Tuning a nanobody against a DUF3224 protein

The starting design is a 117-residue nanobody modelled against a DUF3224 domain-containing protein from Alteromonas, with CDR3 lying across the target's strands. The structures here are predictions, and every change in binding is a computational model's judgment of them, not a measurement.

The target sequence: MKKIVGEFDVELNPVEPTFMADDDNTVNRMTISKTYKGELSASGKGEMLSVVTPVQGSAGYVAMEIIKGSVEGKTGAFVVQHSGIMGPSGEALNIPIIPNSGSGELSGIVGSMQIKVNNGKHYYELEYGLQEPD

The starting nanobody: QVQLQESGGGLVQAGGSLRLSCKASGINIRLSVMTWYRQAPGKERELVALISPLGYTRTVDSVKGRFTISRDNVQNTVYLEMNNLKPEDTAVYYCNALDFEDWKSYWGQGTQVTVSS

This is the structural model for those sequences.
Amino acid sequence: MKKIVGEFDVELNPVEPTFMADDDNTVNRMTISKTYKGELSASGKGEMLSVVTPVQGSAGYVAMEIIKGSVEGKTGAFVVQHSGIMGPSGEALNIPIIPNSGSGELSGIVGSMQIKVNNGKHYYELEYGLQEPD
Amino acid sequence: QVQLQESGGGLVQAGGSLRLSCKASGINIRLSVMTWYRQAPGKERELVALISPLGYTRTVDSVKGRFTISRDNVQNTVYLEMNNLKPEDTAVYYCNALDFEDWKSYWGQGTQVTVSS
Repeated sequence: MKKIVGEFDVELNPVEPTFMADDDNTVNRMTISKTYKGELSASGKGEMLSVVTPVQGSAGYVAMEIIKGSVEGKTGAFVVQHSGIMGPSGEALNIPIIPNSGSGELSGIVGSMQIKVNNGKHYYELEYGLQEPD
Repeated sequence: QVQLQESGGGLVQAGGSLRLSCKASGINIRLSVMTWYRQAPGKERELVALISPLGYTRTVDSVKGRFTISRDNVQNTVYLEMNNLKPEDTAVYYCNALDFEDWKSYWGQGTQVTVSS
């Protein structure tokens, strides 16, 4: 497994969710457009669906994101799933690569991503490997 | 650095009105759920009103019809218009942003509202 790091730009656009809560929870839906820079040089496209609760610091989201471009010079695409929870004890965010979602030179890609925000800038860490097909 | 700066609090007589403001910097409130909370002495912090990125609003029953939340995305500011104020509305009012771009929650310092009988 290799680890690469870099910056990305993100553009979110709110869109109408297809359902609403009857209580104090707030449903939000957004489209995702990302530009990854560095050793991951790619575009990301997807959507996020979230619920923000009335309790401070308590929310969750899921997303699907298709990433297309290059990983350390290998060209293809792969898919990541986001699962994020914010609660009283802090936040957790998991972004695994969906198995068998890789294509092109990225066929067999496995791993996961982490996202960090520092001084308004967004950073990724991609830990990945390429499993050889038989 | 993200900052939320509340203003507009103060002392007002029962039945009066105040408008609270929360100006944000370092985030785009267009991509946040903005919420006003309040905390009276000796009580738990409670939700008062929220506004979603698409402009959907919710207010708690105790202030429904009296308080209105709104936002100005150009000024990056959220407001709480408080009418027909009652002594039980006395509290420190806090602005909160749950920002989807950062996936983080941010707090202002609070502003005191005191309603005299």

Numbering runs sequentially along each chain, with no antibody scheme, and residues belong to the nanobody unless marked as the target's. In CDR3, F100 rests against target N28, M30, M48, S50 and V52, while W103 covers target A59, G60, Y61 and M86. CDR1 and CDR2 meet around target P14, and the framework reaches the loop carrying target P54 and Q56. Each step modifies the best design so far, the current lead.

What does S52T do in CDR2? The predicted effect is positive. Serine only grazes target T26 and N28, whereas threonine settles against target T26. Its extra methyl group probably fills a small gap while preserving the hydroxyl. T52 is carried forward.

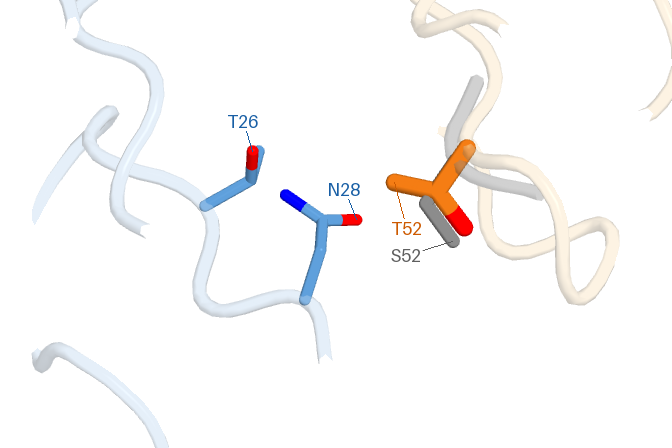
S52T beside target T26 and N28, with the old side chain gray, the new one orange and target residues blue. Here and below, any dashes link polar atoms that lie close in one sampled model; some don't hold up in repeat predictions, and the text doesn't count them.

How do P53L in CDR2 and E101N in CDR3 fare together? The predicted effect is strongly negative. Leucine keeps proline's contacts with target P14 and M30. Asparagine retains the backbone hydrogen bond to target H122 but loses touch with target L12, and D102 loses its own bond to target H122. That loosening, or the loss of proline's rigidity, could be responsible.

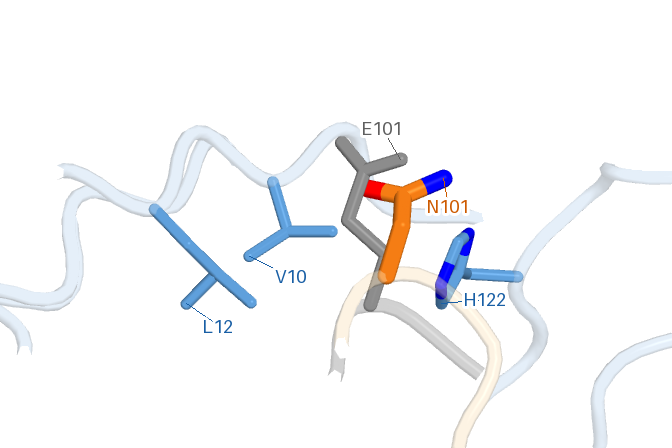
E101N with target V10, L12 and H122.

What happens with Y56R in CDR2? Predicted binding is essentially unchanged. In the current lead, tyrosine lies against target E16 and hydrogen-bonds to it. Arginine forms a salt bridge there and reaches target M20, apparently an even trade. Y56 stays.

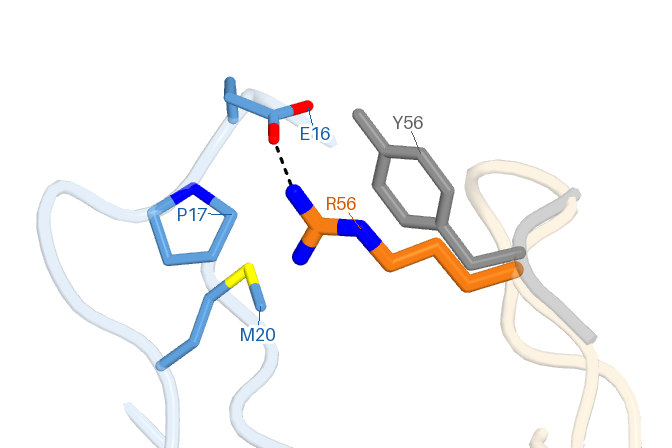
Y56R with target E16, P17 and M20.

What about L31W in CDR1 with F100G in CDR3? The predicted effect is negative, and large. Tryptophan keeps target L12 and M30 but exchanges target P14 for V10 and E11. Glycine gives up phenylalanine's broad footprint, only brushing the strands. Removing that ring likely leaves a hollow, though this step cannot separate the two mutations.

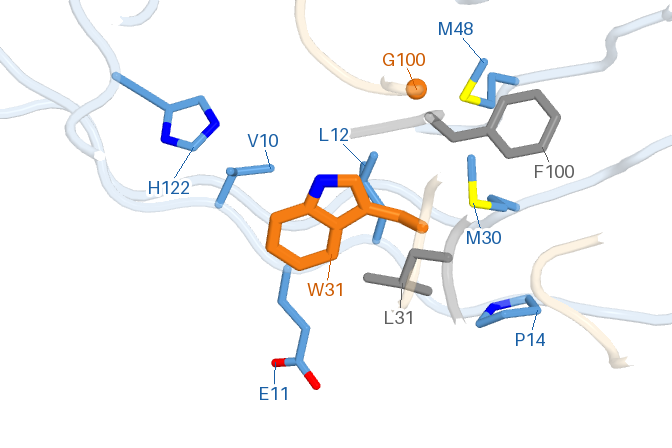
F100G and L31W with target V10, E11, L12, P14, M30, M48 and H122.

Where does Y56P take the design? Its predicted effect is negative. Proline cannot donate a hydrogen bond to target E16 and makes no lasting contact. Since arginine is tolerated, this position seems to favor a long side chain that can reach that glutamate.

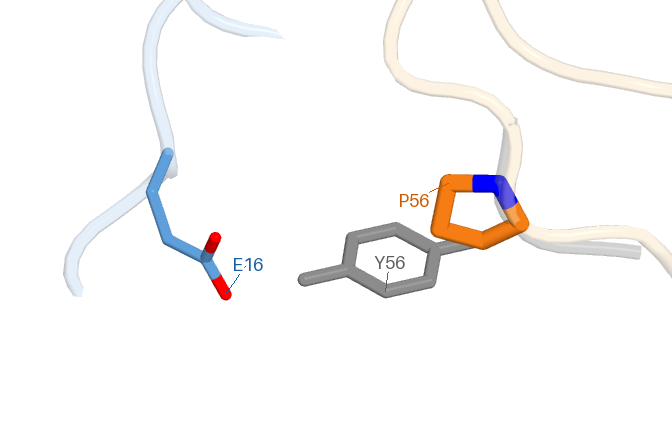
Y56P near target E16.

Does L54I matter in CDR2? The predicted effect is neutral. Both isomers lie along target P14, V15 and E16, suggesting that this stretch accepts either hydrophobic shape. The current lead keeps leucine.

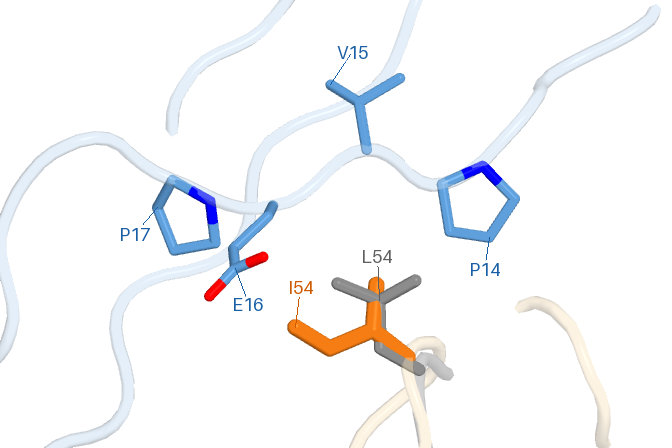
L54I with target P14, V15, E16 and P17.

And L31F on its own? Here the predicted effect is negative. Leucine touches target L12, P14 and M30, but phenylalanine holds only target L12. Elsewhere, L50 and T52 leave target T26, and a new salt bridge from R30 to target E11 does not compensate. The flat ring may fit this nonpolar patch less well than a branched chain.

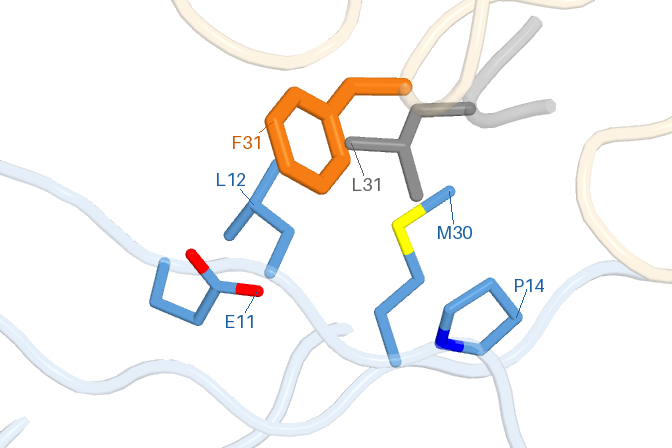
L31F with target E11, L12, P14 and M30.

What follows from W103P in CDR3? The prediction turns sharply negative. Proline keeps target Y61 and M86 and picks up target L93, but abandons target M48, A59 and G60. Tryptophan's broad ring probably suits the flat surface left by alanine and glycine. Proline may also distort the loop, as F100 loses target N28.

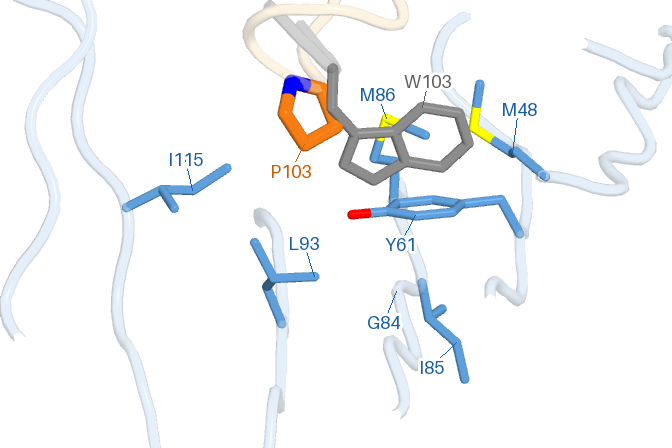
W103P with target M48, Y61, G84, I85, M86, L93 and I115.

How does CDR3 respond to L98F with K104R? The model predicts little net change. Phenylalanine adds target A59 to leucine's contacts with target V52 and M86, and arginine turns a glancing contact into a hydrogen bond with the backbone of target V117. Meanwhile F100 loses target M48 and S50, so gains and losses may cancel. Neither mutation is kept.

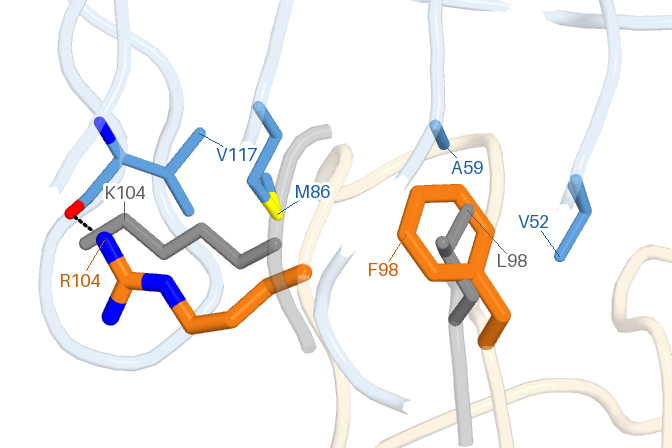
L98F and K104R with target V52, A59, M86 and V117.

What does the charge reversal E101K bring? A positive predicted effect. The backbone hydrogen bond to target H122 persists, while the side chain moves from target L12 to lie against target V10 and H122. Lysine's hydrocarbon stem may suit that surface, and shedding a negative charge may help against an acidic target. K101 joins the current lead.

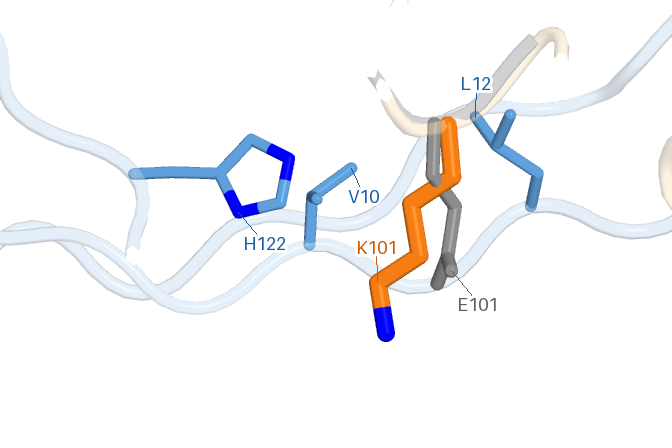
E101K with target V10, L12 and H122.

What if CDR3 takes both F100L and W103M? The predicted effect is heavily negative. Leucine retains only target N28 and M30, methionine only target Y61 and M86, and K101 loses its backbone bond to target H122. Both replacements are hydrophobic, so the pair seems to need size and shape as well as greasiness.

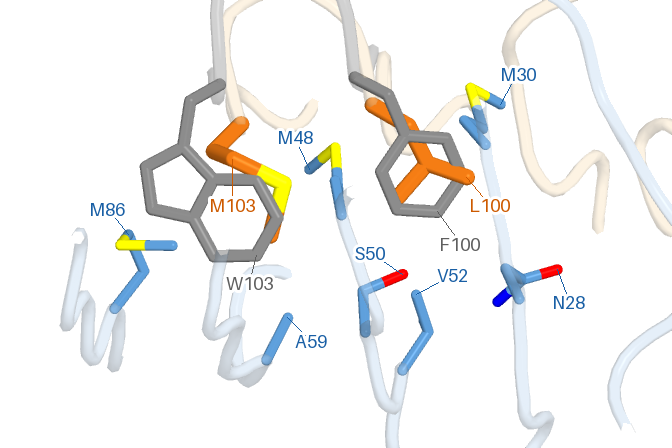
F100L and W103M with target N28, M30, M48, S50, V52, A59 and M86.

What comes of V33A in CDR1 with L98G in CDR3? Again the predicted effect is strongly negative. Valine and leucine both touch target V52, with leucine also reaching target M86, and neither replacement maintains a contact. Together they probably uncover a hydrophobic patch, though their individual shares are unknown.

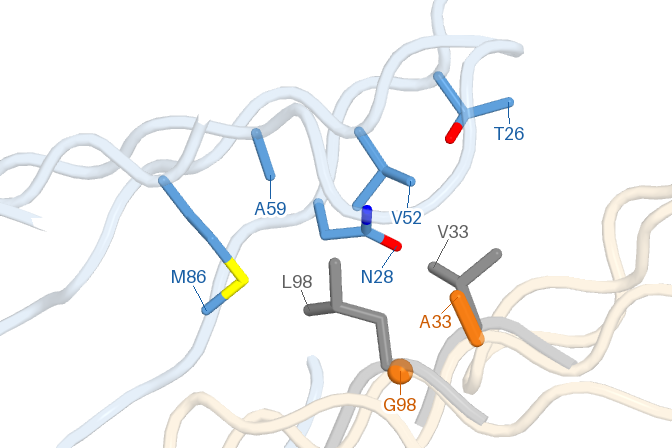
L98G and V33A with target T26, N28, V52, A59 and M86.

How about R30L in CDR1 with N96S in CDR3? This pair has a positive predicted effect. Position 30 only skims target P14, and position 96 target Q56, before and after, so their own contacts do not explain it. The benefit may be indirect: L47 gains target D24, L98 gains target A59, and S105 hydrogen-bonds to target Q56. Both mutations go forward, with neither credited alone.

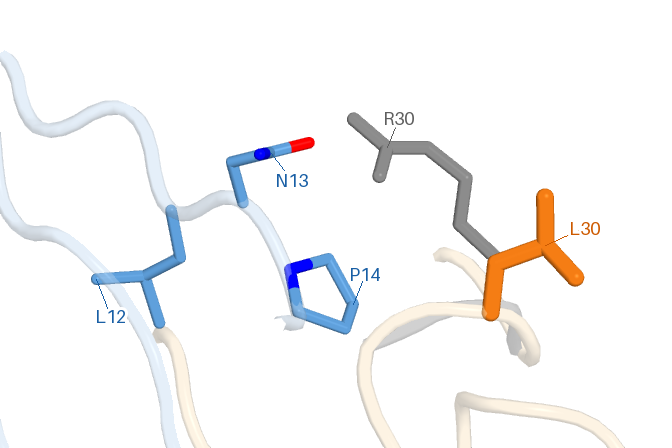
R30L with target L12, N13 and P14.

What is the result of V33W? A large negative effect is predicted. Tryptophan keeps valine's contact with target V52 and extends to target T26, but L50 and T52 both lose target T26, and L47 loses target D24. The ring appears to crowd out its neighbors.

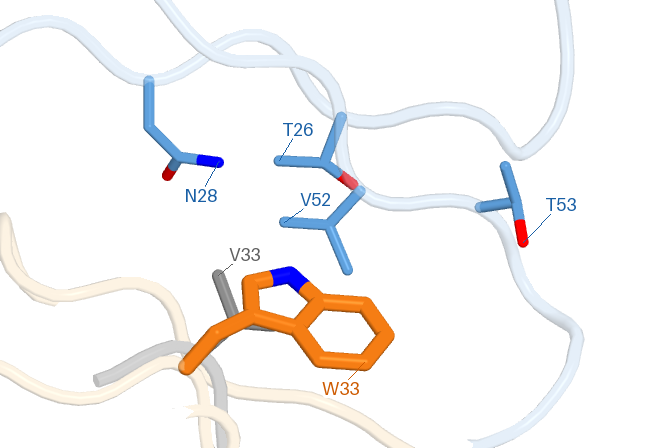
V33W with target T26, N28, V52 and T53.

Does K101Q shift anything? The prediction stays about level. Glutamine preserves the contact with target V10 and the backbone bond to target H122, and adds a hydrogen bond to the backbone of target V10. A positive charge therefore seems unnecessary, and lysine's earlier gain may owe more to removing glutamate. K101 remains.

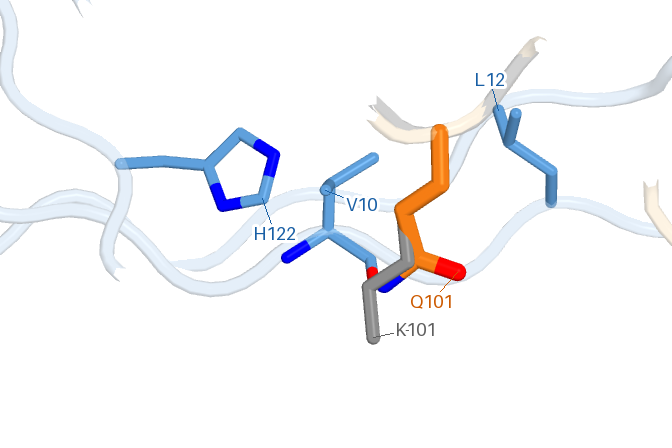
K101Q with target V10, L12 and H122.

What do L54N in CDR2 and L98Y in CDR3 do together? Their predicted effect is deeply negative. Asparagine trades leucine's packing along target P14, V15 and E16 for a hydrogen bond to the backbone of target V15. Tyrosine keeps target V52 but leaves target A59 and M86, bonding to the backbone of target V55 and G57, while S105 loses its bond to target Q56. The new polar contacts apparently fail to repay the lost packing, though either mutation could dominate.

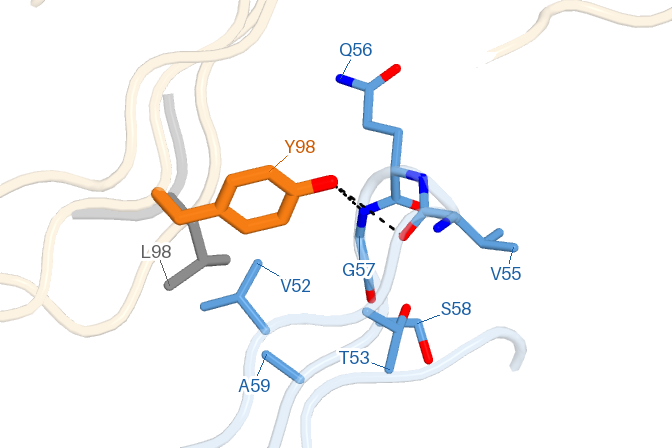
L98Y with target V52, T53, V55, Q56, G57, S58 and A59.

How does V33L compare? The predicted effect is negative, though milder than with tryptophan. Leucine likewise touches target T26 as well as V52, while T52 loses target T26 and L98 loses target A59. Even one extra carbon seems to crowd this spot, so valine stays.

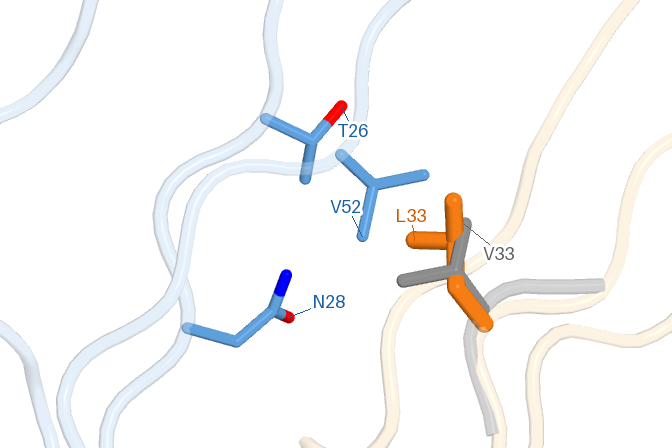
V33L with target T26, N28 and V52.

The best design overall carries R30L, S52T, N96S and E101K. Its modelled interface is confident, and its predicted binding is far better than the starting design's.

Its sequence: QVQLQESGGGLVQAGGSLRLSCKASGINILLSVMTWYRQAPGKERELVALITPLGYTRTVDSVKGRFTISRDNVQNTVYLEMNNLKPEDTAVYYCSALDFKDWKSYWGQGTQVTVSS

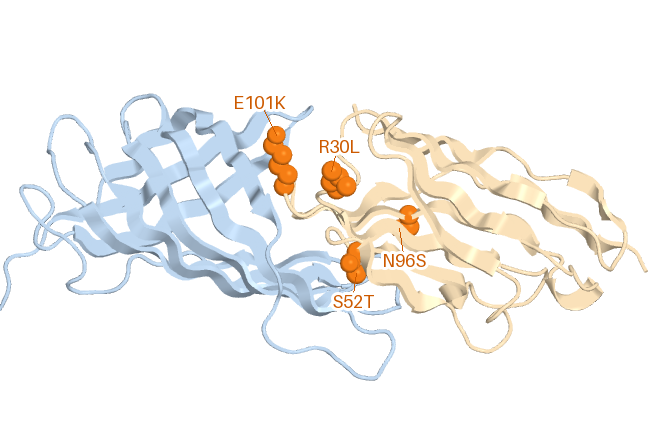
The final complex, with the target pale blue, the nanobody pale orange and side chains that differ from the start as orange spheres.

For this target, the predictions favor broad aromatic coverage of the strands, with F100 over target M30, M48 and V52 and W103 over target A59, G60 and Y61. The evidence is most direct for W103, since F100 changes only alongside other mutations. Around them, they favor closely fitted side chains: valine at 33 and a hydrophobe at 98 against target V52, threonine at 52 against target T26, leucine at 31, and leucine or isoleucine at 54 beside target P14.

At the polar contacts, the predictions favor tyrosine or arginine at 56 for target E16, and lysine or glutamine at 101, with the hydrogen bonds from 101 and D102 to target H122 intact. L30 and S96 are favored as a pair. The changes to avoid, by the same predictions, are added bulk at 31 or 33, proline at 56 or 103, shrinking the hydrophobic core of the interface, and giving up its packing for extra hydrogen bonds.